# Point variants of a minibinder against a B30.2/SPRY domain

The surface covered by the binder was a patch of β-strands and neighbouring loops, bearing a mixture of aromatic, aliphatic and polar side chains. It belonged to the target, a B30.2/SPRY domain-containing protein from Sauria. All structures and binding outcomes described here were computed predictions, and none was measured experimentally.

Target sequence: LDTLPSELGTEWANPQVIISEDRKSARWDVTRTDVPHNPKRFKSSCCVLGCEGFTSGRHYWEVNVEDGGIWAIGVARGSVRRKIELKLTPEEGIWALQGDFGQYQALTSPVTALPLLCTPRRIRVFLDYERGEVEFFNADTKDSIFLFPSALFAGERIFPFFKVLLAQLTLDG

Starting binder sequence: QHNFSPLPPKSQKRVASLQKQMAQKEREVFSALRKLYKSSSKKKRKQYSQKITRSAEQHAKLYFEMLDQ

The 69-residue binder met this surface with two helices. The first lay against target Trp28, Val30, Phe101 and Leu166, while the second ran from target Asp100 and Phe101, past Leu165, to the loops bearing Pro15 and Lys43. Each trial made one mutation in the template, meaning the best design up to that point, and was compared with it.

## 1. p.Phe64Lys

The p.Phe64Lys mutation was predicted to make the binder bind far worse. Binder Phe64 had rested against target Pro15 and Lys43, whereas the variant could not be placed reliably. Exchanging an aromatic ring for a positive charge beside a target lysine probably removed useful nonpolar contact.

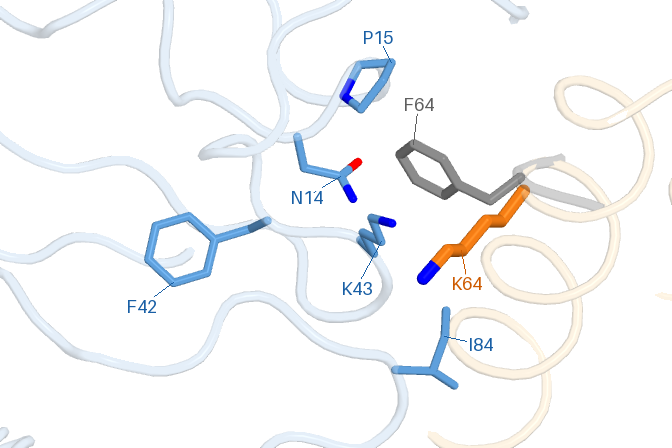
The p.Phe64Lys variant laid onto the template's pose, with the old side chain gray, the new one orange, and target residues including Pro15 and Lys43 blue. In every panel, a dashed line is a polar contact in that particular model; some don't hold up in repeat predictions, and the text doesn't count them.

## 2. p.Arg45Phe

The p.Arg45Phe variant was modelled as a far weaker binder than the template. Binder Arg45 had only grazed target Phe101, yet its replacement left no dependable binding arrangement. So marginal a contact did not explain the size of the loss.

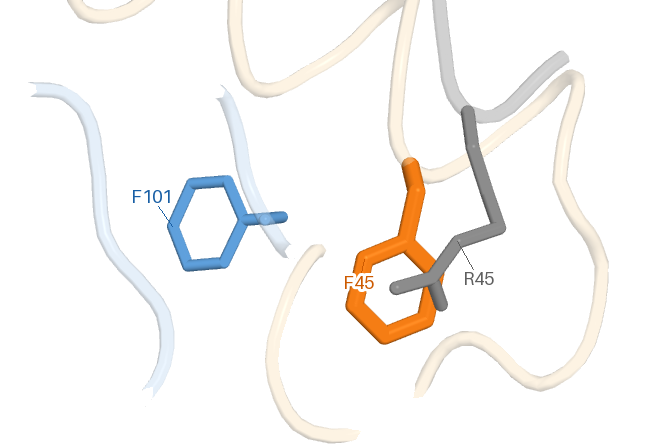
The p.Arg45Phe mutation beside target Phe101.

## 3. p.Ser49Leu

Predicted affinity with p.Ser49Leu showed a steep decline from the template. Binder Ser49 had hydrogen-bonded to target Asp100 and touched Phe101; with leucine, the binder's position became uncertain. Leucine is bulkier and its side chain cannot form that bond, and either difference may have mattered.

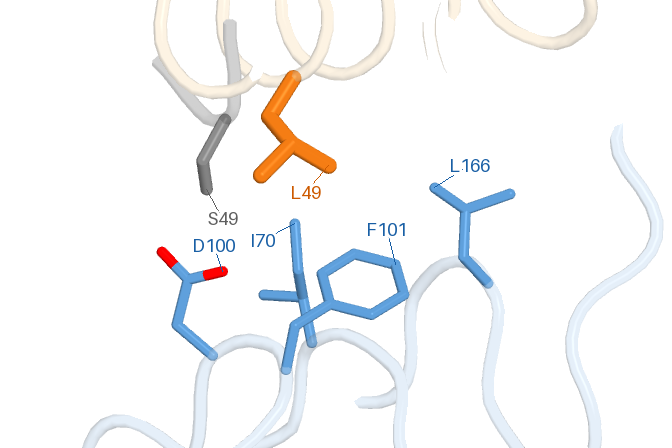
The p.Ser49Leu mutation with target Ile70, Asp100, Phe101 and Leu166.

## 4. p.Ile52Phe

Where p.Ile52Phe was made, computed affinity fell sharply. Binder Ile52 had nestled among target Phe101, Leu165 and Leu166, and no convincing complex emerged for the variant. Both side chains are hydrophobic, so the larger, rigid ring was probably a poor match for the available space.

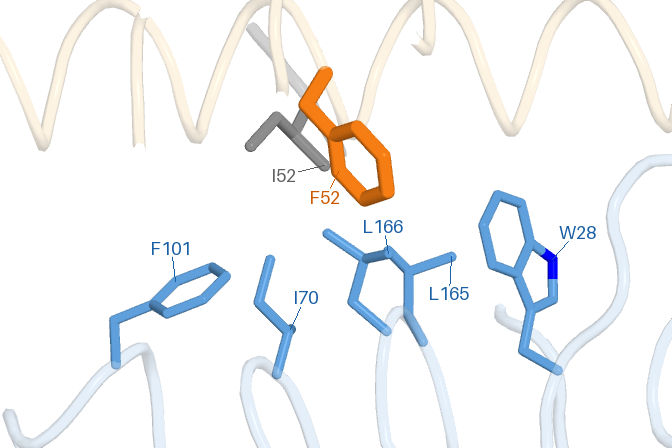
The p.Ile52Phe mutation near target Phe101, Leu165 and Leu166.

## 5. p.Ser49Arg

Following p.Ser49Arg, predicted affinity decreased greatly relative to the template. Arginine could in principle have replaced the serine's hydrogen bond to target Asp100 with a salt bridge, but the variant had no well-defined placement. Together with the leucine result, this suggested limited room beside target Phe101.

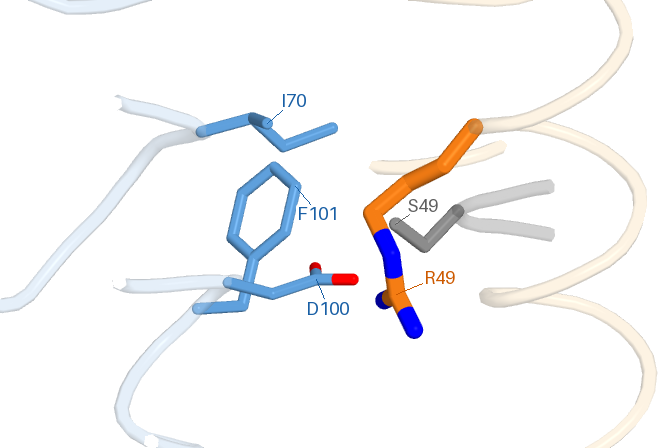
The p.Ser49Arg mutation with target Ile70, Asp100 and Phe101.

## 6. p.Ala56Glu

The p.Ala56Glu mutation made little difference to predicted binding. Glutamate kept the alanine's contact with target Leu165 and also reached Cys46. Binder Glu57 and Lys61 picked up target Glu85, while binder His59 lost touch with target Val30. These shifts may have offset one another, and the starting design remained the template.

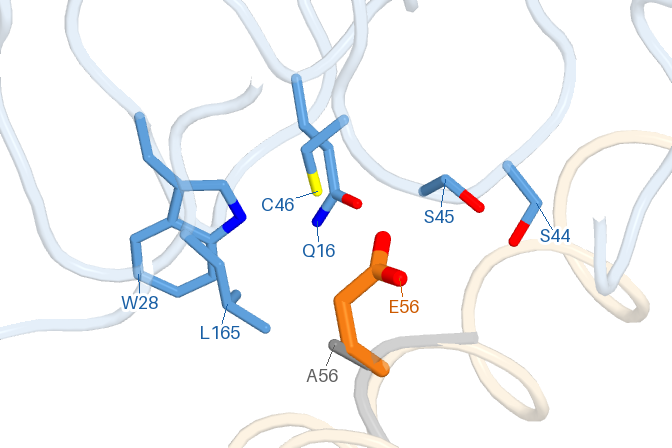
The p.Ala56Glu mutation near target Gln16, Cys46 and Leu165.

## 7. p.Ala60Asn

The p.Ala60Asn variant was predicted to be a stronger binder than the template. Binder Ala60 had simply rested on target Ser44, whereas asparagine hydrogen-bonded to target Asn14 and the Lys43 backbone and touched Ser45. An amide can both donate and accept hydrogen bonds, which plausibly suited these polar loops. Elsewhere, binder Val29 reached target Leu166 and binder Phe64 reached target Ile84, while binder Tyr37 left target Phe101. The mutation was carried forward.

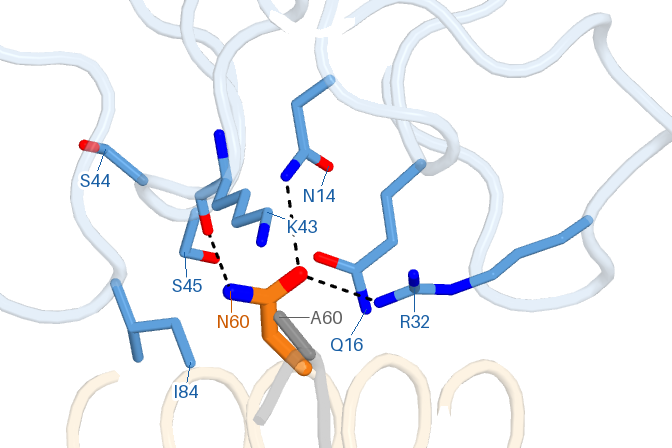
The p.Ala60Asn mutation near target Asn14, Lys43, Ser44 and Ser45.

## 8. p.Phe64Asp

Computed affinity with p.Phe64Asp dropped far below that of the template. Binder Phe64 had contacted target Pro15, Lys43 and Ile84, and the variant gave no trustworthy complex. Charges of both signs had now fared badly here, pointing to loss of the ring as the likelier shared cause.

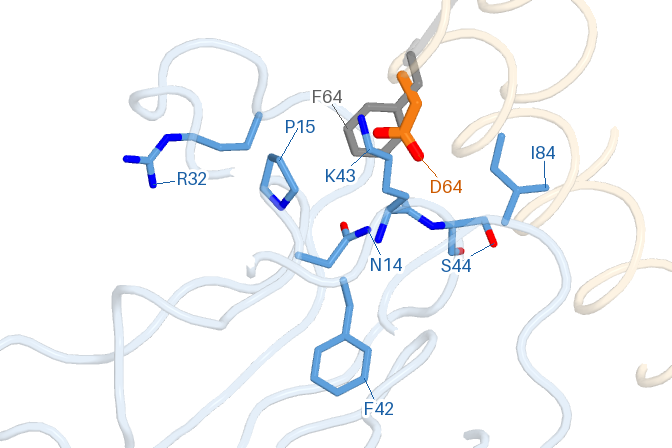
The p.Phe64Asp mutation near target Pro15, Lys43 and Ile84.

## 9. p.Leu36Arg

Where p.Leu36Arg was made, modelled affinity declined. Both the old and new side chains lay against target Phe101, so the contacts alone did not account for the result. One possibility was that a charged group was less comfortable than leucine beside this nonpolar ring.

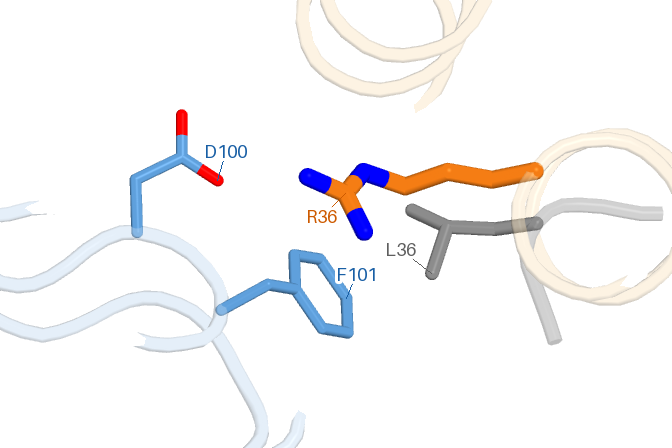
The p.Leu36Arg mutation beside target Asp100 and Phe101.

## 10. p.His59Asn

Following p.His59Asn, predicted affinity increased greatly over the template. Binder His59 had hydrogen-bonded to target Gln16 and touched Val30; asparagine instead bonded to target Arg32. Its amide oxygen is a natural acceptor for arginine, and the smaller side chain may also have let the helix settle differently.

Binder Glu57 gained contact with target Ser44 and a hydrogen bond to Ser45, and binder Tyr37 returned to target Phe101. Meanwhile, binder Val29 and Phe30 parted from target Leu166, and binder Asn60 lost its bond to the target Lys43 backbone. The benefit may therefore have reflected a wider rearrangement. This variant became the template.

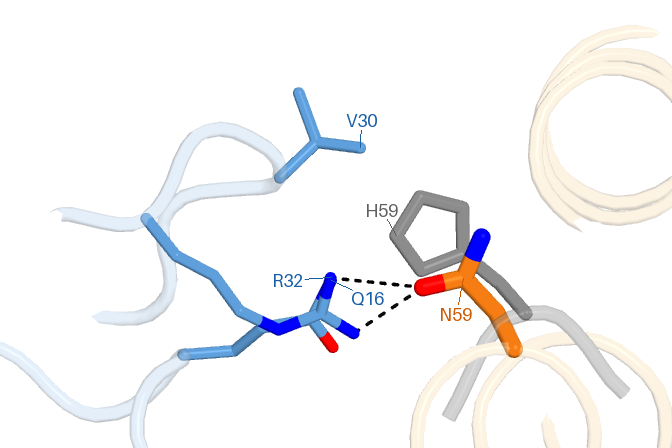
The p.His59Asn mutation with target Gln16, Val30 and Arg32.

## 11. p.Ala56Leu

The p.Ala56Leu mutation was predicted to make the binder bind worse. Leucine retained the contact with target Leu165 and added Trp28, and binder Thr53 also reached target Leu165. However, binder Phe30 lost target Trp28, binder Ile52 lost target Leu165, and binder Asn60 lost its hydrogen bond to target Asn14. The branched, nonpolar side chain seemed to gain its contacts at its neighbours' expense.

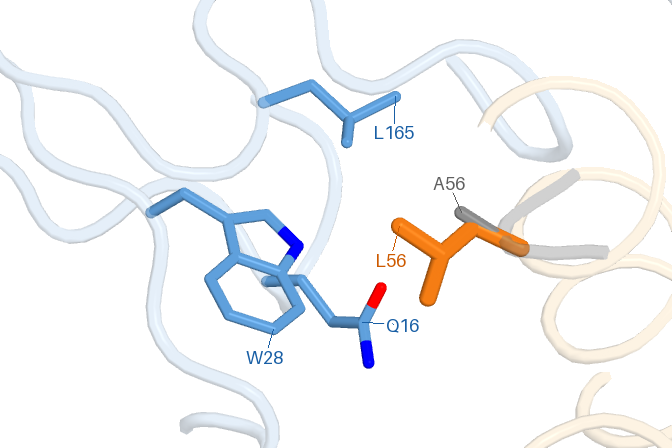
The p.Ala56Leu mutation with target Gln16, Trp28 and Leu165.

## 12. p.Ser49Arg

The p.Ser49Arg variant of the updated template was modelled as a far weaker binder. This time arginine formed a salt bridge with target Asp100, replacing the serine's hydrogen bond, and lay against Phe101 and Gln103. Binder Asn60 and Lys61 gained loop contacts, but binder Tyr37, Ile52 and Glu57 separated from target Phe101, Leu165 and Ser44, respectively. Charge pairing apparently could not compensate for the added bulk.

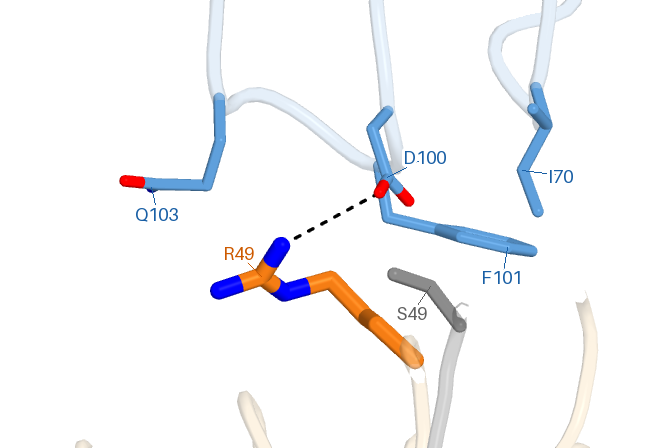
The p.Ser49Arg mutation with target Ile70, Asp100, Phe101 and Gln103.

## 13. p.Leu36Tyr

Predicted affinity with p.Leu36Tyr showed no real departure from the template. Tyrosine leaned on target Phe101 as leucine had. Set beside the arginine result, this suggested that an uncharged side chain, whether aliphatic or aromatic, could serve here. Leucine was retained.

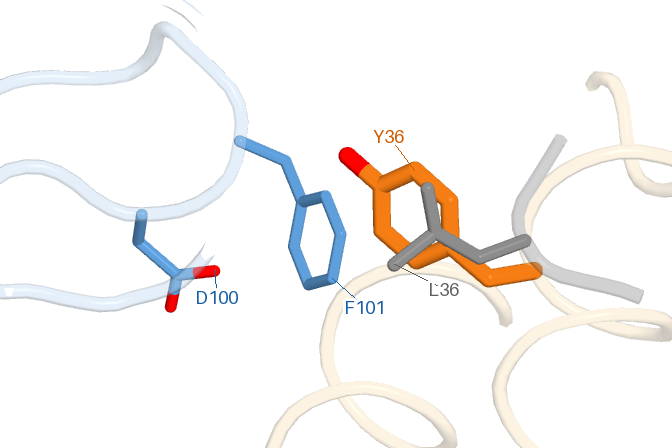
The p.Leu36Tyr mutation beside target Asp100 and Phe101.

## 14. p.Lys46Asn

Where p.Lys46Asn was made, computed affinity was essentially preserved. Binder Lys46, salt-bridged to target Asp100 in the starting design, only brushed target Gln105 in this template. Asparagine formed a hydrogen bond to target Gln103, perhaps worth little more than the bonds to water it replaced. The mutation was not kept.

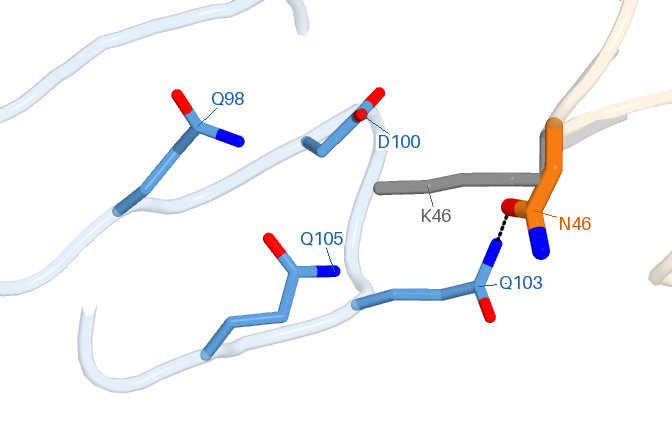
The p.Lys46Asn mutation with target Gln98, Asp100, Gln103 and Gln105.

## 15. p.Ala56Asn

Following p.Ala56Asn, predicted affinity increased relative to the template. Asparagine kept the contact with target Leu165, added Trp28 and hydrogen-bonded to Gln16. Binder Lys61 gained target Ile84, although binder Glu57 sat less closely against target Ser44 and Ser45, and binder Asn60 lost its bond to target Asn14.

Leucine had touched the same nonpolar pair and fared worse, while glutamate, on an earlier template, had been neutral. Neither had bonded to target Gln16, so a compact amide able to do so was the likely advantage. The mutation was carried forward.

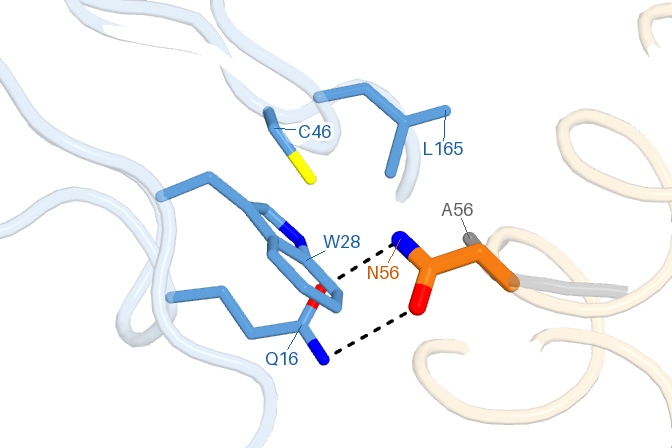
The p.Ala56Asn mutation with target Gln16, Trp28, Cys46 and Leu165.

## 16. p.Phe64Tyr

The p.Phe64Tyr mutation left predicted binding about the same. Tyrosine stayed against target Lys43 and exchanged Pro15 for Ile84, while binder Glu57 traded its hydrogen bond to target Ser45 for contact with Ser44. The contrast with lysine and aspartate supported the inference that the ring mattered. Phenylalanine was retained.

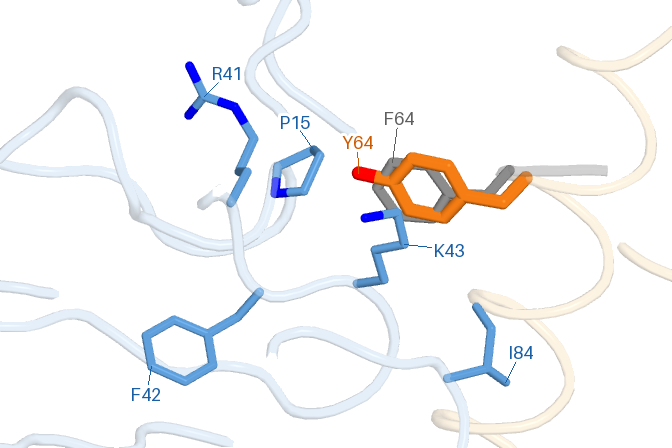
The p.Phe64Tyr mutation near target Pro15, Lys43 and Ile84.

## 17. p.Glu57Asn

The p.Glu57Asn variant was predicted to bind about as well as the template. The glutamate's hydrogen bond to target Ser45 gave way to one between asparagine and target Glu85, and binder Lys61 lost contact with target Ile84. One polar partner appeared to substitute for another, and the template was unchanged.

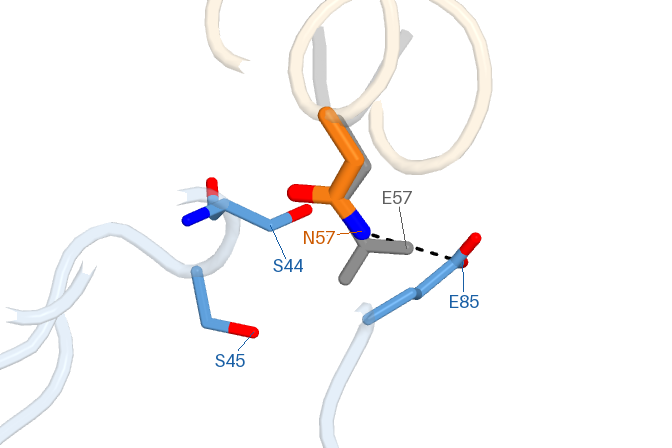
The p.Glu57Asn mutation with target Ser44, Ser45 and Glu85.

## The final design and the target's preferences

The best design overall carried p.Ala56Asn + p.His59Asn + p.Ala60Asn. It was predicted to bind far better than the starting design, and its interface was modelled with confidence.

Final binder sequence: QHNFSPLPPKSQKRVASLQKQMAQKEREVFSALRKLYKSSSKKKRKQYSQKITRSNEQNNKLYFEMLDQ

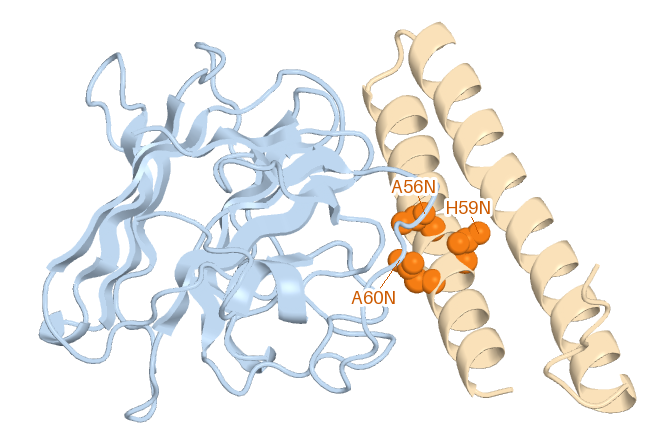
The whole final complex, with the target pale blue, the binder pale orange, and side chains differing from the start as orange spheres.

The predictions favored compact amides where the second helix faced the target's polar loops. In the final complex, binder Asn56 hydrogen-bonded to target Gln16, binder Asn59 to target Arg32, and binder Asn60 to both of these and the target Ser44 backbone. Further along, they favored an aromatic ring, phenylalanine or tyrosine, at binder position 64 against target Lys43.

Around target Phe101, the preferred binder residues were a small hydrogen-bonding serine at 49, isoleucine at 52, and leucine or tyrosine at 36. Binder Glu26, Phe30, Leu33, Tyr37 and Tyr63 also lined the interface but were not varied, while positions 46 and 57 accepted asparagine with little effect.

The predictions argued against charged replacements at binder position 64, bulky residues at 49, phenylalanine at 45 or 52, arginine at 36 and leucine at 56. An added contact, even a salt bridge, was not sufficient by itself: the favored side chains appeared to match both the chemistry of the target surface and the room it offered.